Client: What is the target, and where does the binder sit?

Consultant: It is a DUF3383 family protein from Morganellaceae. The binder, a nanobody, covers a helical stretch and neighbouring strands. All structures and outcomes here are computed predictions, not laboratory measurements.

Client: Here is the target: SNPLDMSVHANEQWLKAYIAQQWFSVLLSTRGVPANKDGEARALMVIAGAVTKALDNGTILAGKTITEVQKLAIADASGDDLAWHDVQDKGYWYNAQIIESTGESGLPEYVMKYVLIYGKGDWVRKVEGSHNLV

And the starting nanobody: QVQLVETGGGLVQAGGSLRLSCATSGFTLSNYLSGWYRQAPGKERELVASIASNGITLYADSVKGRFTISRDNAKNTISLEMNSLKPDDTAVYYCNIINVWSPGDENWGQGTQVTVSS

Backbone model:
Amino acid sequence: SNPLDMSVHANEQWLKAYIAQQWFSVLLSTRGVPANKDGEARALMVIAGAVTKALDNGTILAGKTITEVQKLAIADASGDDLAWHDVQDKGYWYNAQIIESTGESGLPEYVMKYVLIYGKGDWVRKVEGSHNLV
Amino acid sequence: QVQLVETGGGLVQAGGSLRLSCATSGFTLSNYLSGWYRQAPGKERELVASIASNGITLYADSVKGRFTISRDNAKNTISLEMNSLKPDDTAVYYCNIINVWSPGDENWGQGTQVTVSS
């Protein structure tokens, strides 16, 4: 690998950590997040804020030409055949959802699940995670 | 543990056909963009056919119309049907996940040799 490869991995780890930190801050300030559209809106706001930071510090770059195989990979990860346009033109595509998870006690548990796809140099990157609502 | 095993190669005359198969274990192949690569001596490894999790396929121009990739989710396999073979198709063929997110980190198997004689 070359120094660019190490930088790409470090940026990805930073982005995941930043999103986790910001989500935790929301949980503290609201004493949890509801499992509804309000909760999804909060999740999307967290991801949007992380994207703003990443654009500002160069972690995400717009204008990368997306190869045909990259278009297929983006479609698979996003569930949206047109998401590669956003990655090319804006530098990113993301989504966040509140989904039901299997609870150990038989009670329903909900998690926030996100996917962020972005461009950096010659690379297309993906960051994803799941976080509790409480 | 993830394993990929390529089979079906051999010696064939120009104009002939072969069917390659790729068996996987340790993951569910249908969840991934995957495909077939080939590498001739002294050449870079190249992607020749791919299939997305939703079934959409993509082919290199050099093999379009002659090669067909398919997937059997029940058997957790992908196959490459190669028709109208040319000497230029001589190479070691490999299957793998197409990992756009971490290129260069893939672990390659032994592959299967395809030799096309005139």
């Amino acid at each position: 690998s070359n120094p660019l490869d190490m930088s790409v991995h470090a940026n990805e780890q930073w982005l995941k950590a930043y999103i986790a930190q910001q989500w935790f801050s929301v949980l503290l300030s609201t004493r949890g997040v509801p499992a509804n559209k309000d909760g999804e809106a909060r999740a999307l706001m967290v991801i949007a804020g992380a994207v703003t930071k990443a654009l500002d510090n160069g972690t995400i770059l717009a204008g990368k030409t997306i190869t045909e195989v990259q278009k297929l990979a983006i479609a698979d990860a996003s569930g949206d055949d047109l998401a590669w346009h956003d990655v090319q033109d804006k530098g990113y595509w993301y989504n966040a959802q509140i989904i039901e998870s299997t609870g150990e006690s038989g009670l329903p548990e909900y998690v926030m699940k996100y996917v962020l796809i972005y461009g950096k140099g010659d690379w297309v990157r993906k960051v994803e995670g799941s976080h509790n609502l409480v | 543990q993830v394993q990929l095993v390529e089979t079906g190669g051999g010696l064939v005359q120009a104009g002939g056909s072969l069917r390659l198969s790729c068996a996987t274990s340790g993951f569910t192949l249908s969840n991934y963009l995957s495909g077939w690569y080939r590498q001739a001596p002294g050449k870079e490894r190249e992607l020749v056919a791919s299939i997305a999790s939703n079934g959409i396929t993509l082919y290199a121009d050099s093999v379009k119309g002659r090669f067909t990739i398919s997937r059997d989710n029940a058997k957790n396999t992908i196959s490459l049907e190669m028709n109208s073979l040319k000497p230029d198709d001589t190479a070691v063929y490999y299957c793998n996940i197409i990992n756009v997110w971490s290129p260069g980190d893939e672990n390659w198997g032994q592959g299967t040799q395809v030799t096309v004689s005139s």

Consultant: Numbering is sequential along each chain, not by an antibody scheme. Every swap is in the binder, and each step builds on the best design so far, the template.

Client: What about V to R at position 100 with W to I at position 101?

Consultant: In CDR3, V100 rests on target V69, Q70 and A73. W101 lies between the target's helix (A73, I74, A77) and strands (I117, V124, R125, K126), with a backbone hydrogen bond to R125. The pair is predicted to bind far more weakly, with no reliable placement. Lost hydrophobic packing is a likely cause, though the swaps aren't separated.

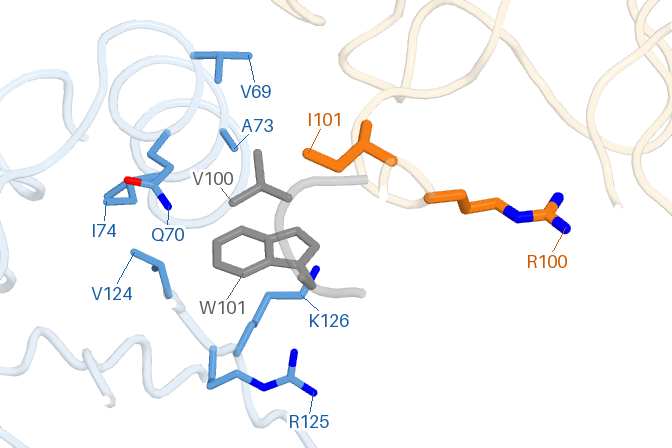
V to R at position 100 and W to I at position 101, overlaid on the template's pose, with old side chains gray, new ones orange and target residues, including V69, A73 and R125, blue. Dashes in these pictures mark polar contacts in a single prediction; the text counts only contacts that most of the models share.

Client: And A to K at position 52?

Consultant: A52, in CDR2, only grazes target D76. Predicted binding is far weaker, and no convincing complex forms. Despite the nearby acid, lysine probably lacks room.

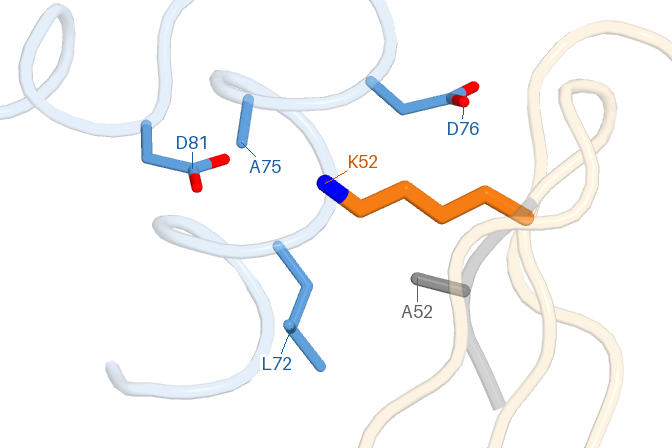
A to K at position 52, beside target L72, A75, D76 and D81.

Client: Y to K at position 32, with D to G at position 105?

Consultant: Neither Y32 in CDR1 nor D105 in CDR3 touches the target consistently. Predicted binding is about the same, so the template stays. The replacements make no lasting contact either, which may explain it, although binder V100 loses target Q70.

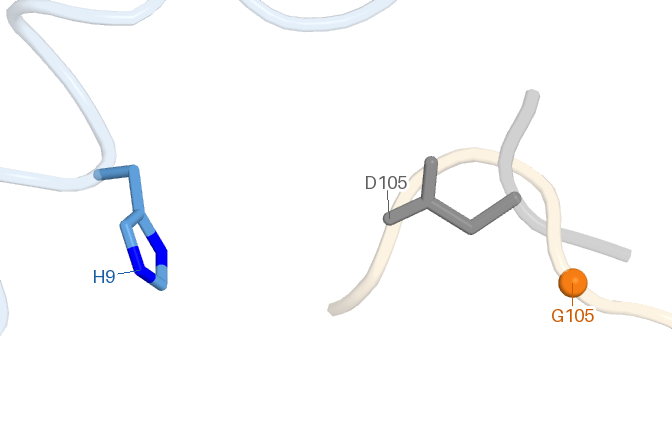
D to G at position 105, with target H9.

Client: How about I to V at position 98 with W to Y at position 101?

Consultant: I98, in CDR3, brushes target V69, while W101 spans helix and strands. This variant is predicted to bind far more weakly and cannot be placed confidently. Tyrosine may not fill tryptophan's space, but the other swap could contribute.

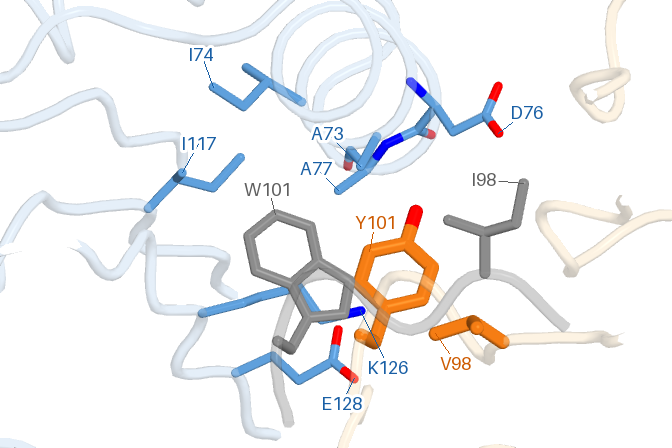
I to V at position 98 and W to Y at position 101, overlaid on the template's pose near target A73, I74, I117 and K126.

Client: What does N to R at position 54 do?

Consultant: N54, in CDR2, lightly touches target D76 and D81. The variant is predicted to bind more tightly and becomes the template. Arginine forms salt bridges with both aspartates and a hydrogen bond to the backbone of target A75. Its reach and positive charge seem to suit this acidic patch.

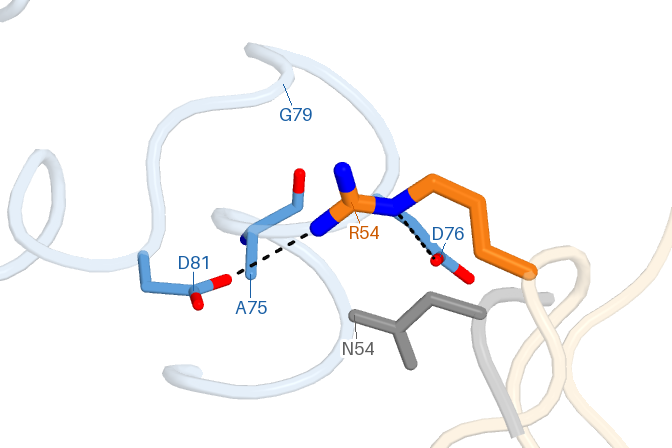
N to R at position 54, with target A75, D76 and D81.

Client: And S to R at position 53?

Consultant: S53, in CDR2, hydrogen-bonds to target D76 through backbone and side chain. Predicted binding is essentially unchanged, so serine stays. R53 hydrogen-bonds to and lies against D76, but binder R54 loses its salt bridge there, so gain and loss may cancel.

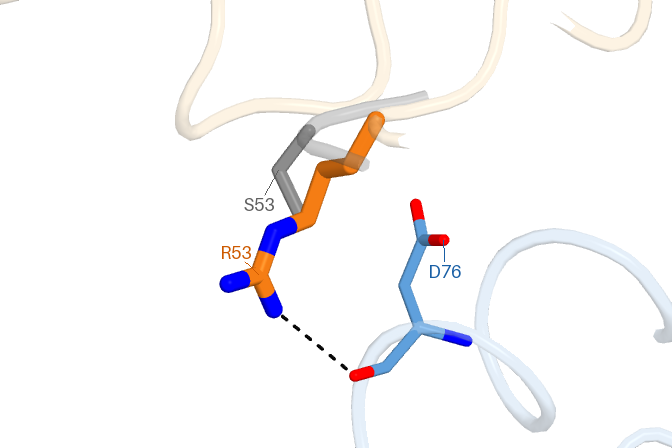
S to R at position 53, beside target D76.

Client: What about W to Q at position 101?

Consultant: This step alters only the tryptophan between the target's helix and strands. The design is predicted to bind far more weakly, with no dependable pose. Along with the isoleucine and tyrosine variants, that suggests the site needs tryptophan's broad ring system.

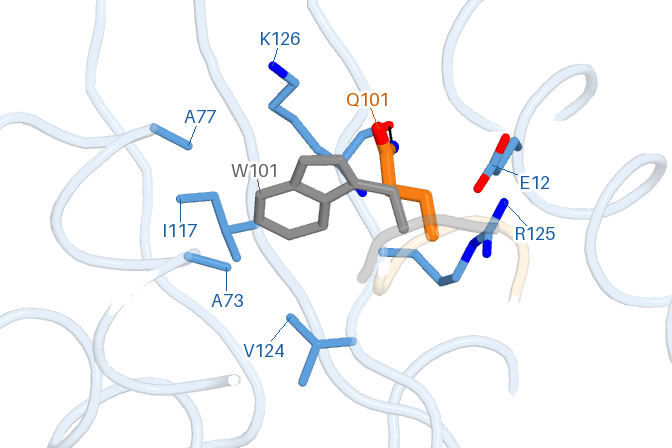
W to Q at position 101, among target A73, A77, I117 and R125.

Client: A to Y at position 52?

Consultant: In this template, A52 sits against target L72. Much weaker binding is predicted, and the binder's placement is uncertain. As with lysine, size is the likely problem.

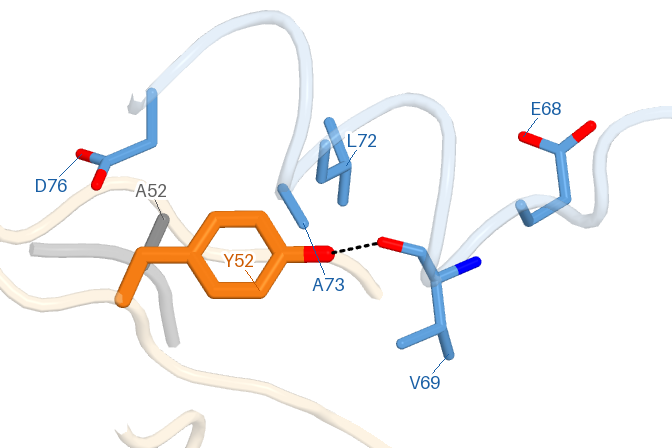
A to Y at position 52, near target L72, A73 and D76.

Client: How does L to F at position 33 fare?

Consultant: L33, in CDR1, leans on target L72 and A73. With phenylalanine, the nanobody is predicted to bind far more weakly and has no credible docked position. The ring is hydrophobic too, but probably too bulky against the helix.

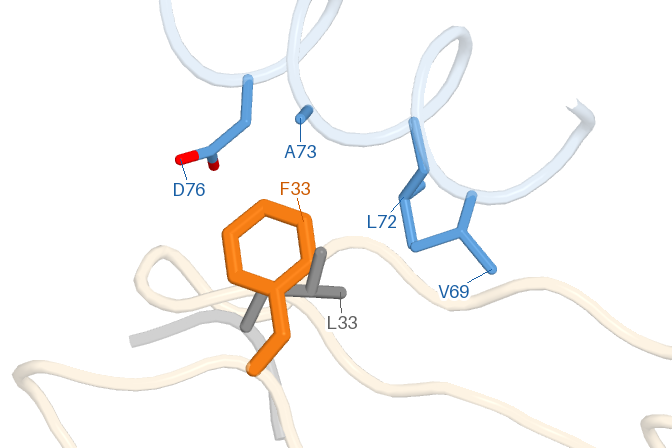
L to F at position 33, facing target V69, L72 and A73.

Client: And S to P at position 53 with I to K at position 56?

Consultant: S53 hydrogen-bonds to target D76, and I56, also in CDR2, rests on target L72. The pair is predicted to bind more tightly, and both join the template. P53 only skims D76, while K56 lies on target A75 and takes over the salt bridge to target D81 from R54. Binder N31 gains a hydrogen bond to target K126, A52 meets target D76, and L33 picks up target V69 as V100 loses it. Lysine's charge may help, or proline may stiffen the loop; neither is isolated.

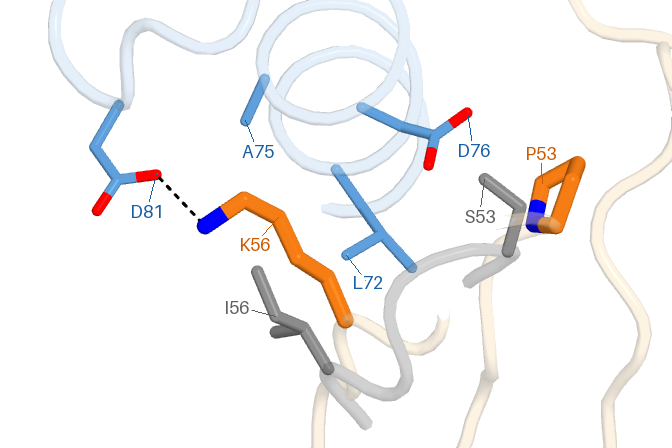
S to P at position 53 and I to K at position 56, with target L72, A75, D76 and D81.

Client: What about V to F at position 100?

Consultant: V100 now touches target Q70 and A73. The swap is predicted to weaken binding. F100 adds target V69 and K56 reaches target L72, but binder L33 loses V69 and N31 loses its hydrogen bond. The larger ring may nudge CDR1 aside.

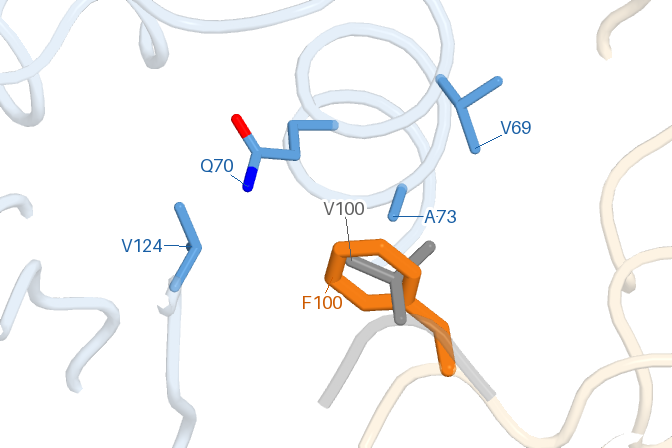
V to F at position 100, beside target V69, Q70 and A73.

Client: A to H at position 52, with P to M at position 103?

Consultant: A52 lies against target L72 and D76, and P103, in CDR3, against target W123. This design is predicted to bind far more weakly. H52 keeps L72 and hydrogen-bonds to D76, while M103 spreads over target D5, V8, W123 and R125. However, binder L33 loses target L72 and A73, and N31 loses its bond. Crowding at 52 would fit earlier steps, though methionine may share the blame.

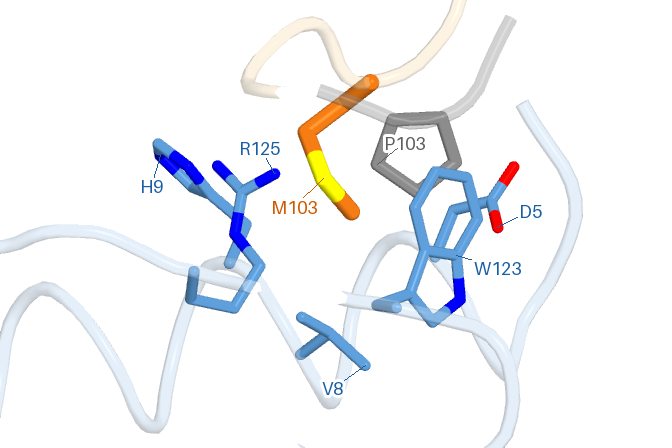
P to M at position 103, with target D5, V8, W123 and R125.

Client: And L to V at position 33?

Consultant: L33 covers target V69, L72 and A73. Predicted binding holds about level, and leucine stays. Valine only brushes those residues and N31's bond is lost, but binder G55 and K56 gain contacts with target D76, perhaps compensating.

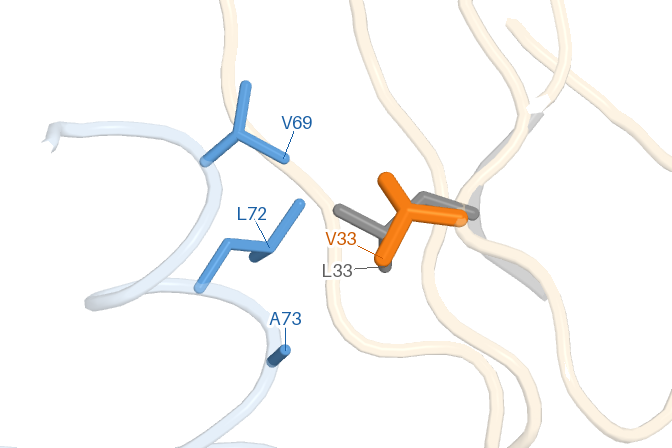
L to V at position 33, facing target V69, L72 and A73.

Client: What does L to V at position 58 do?

Consultant: L58, in CDR2, contacts target E68, V69 and L72. The variant is predicted to bind about as tightly, leaving the template unchanged. Valine keeps only L72, so the other contacts seem dispensable.

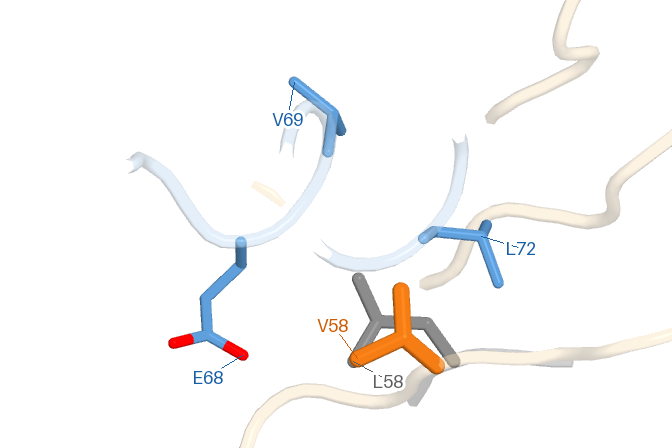
L to V at position 58, near target E68, V69 and L72.

Client: How about A to Y at position 52 with P to R at position 53?

Consultant: A52 touches target L72 and D76, while P53 grazes D76. Binding is predicted to be far weaker. Y52 adds target A75, and R53 makes hydrogen bonds and a salt bridge to D76. Yet the binder shifts, losing N31's bond, L33's contact with target V69 and R54's backbone bond to D76. Tyrosine is the likelier cause, since alone it was harmful earlier and arginine was neutral.

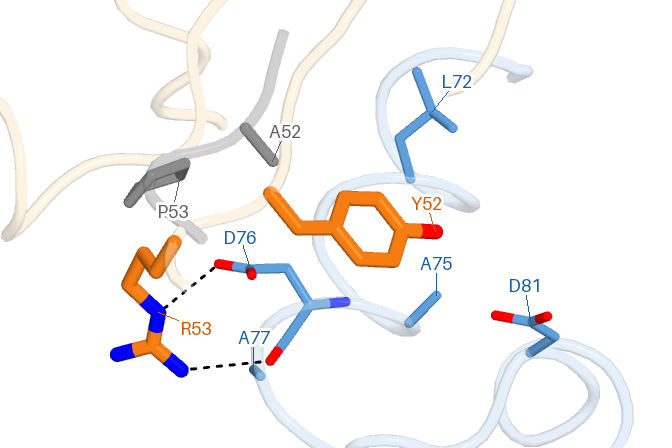
A to Y at position 52 and P to R at position 53, with target L72, A75 and D76.

Client: Which design comes out best?

Consultant: The one carrying S to P at position 53, N to R at position 54 and I to K at position 56: QVQLVETGGGLVQAGGSLRLSCATSGFTLSNYLSGWYRQAPGKERELVASIAPRGKTLYADSVKGRFTISRDNAKNTISLEMNSLKPDDTAVYYCNIINVWSPGDENWGQGTQVTVSS

It is predicted to bind far more tightly than the start, with moderate confidence in the modelled interface.

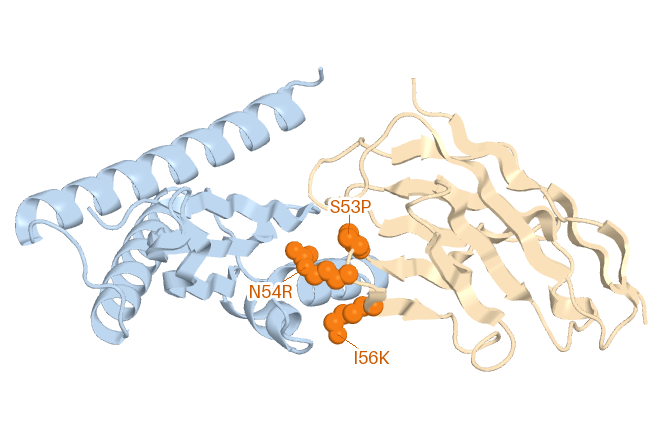
The final complex, with the target pale blue, the binder pale orange and the swapped side chains as orange spheres.

Client: So what does this target want from a binder?

Consultant: The predictions favor tryptophan at binder position 101, between helix and strands, and modest aliphatic side chains at 33, 58 and 100 along the helix. They favor arginine at 54 near target D76 and, as a pair, proline at 53 with lysine at 56 reaching target D81. Keep alanine at 52, and avoid phenylalanine at 33 or 100. Extra bulk in those places can add local contacts while apparently disturbing the wider fit.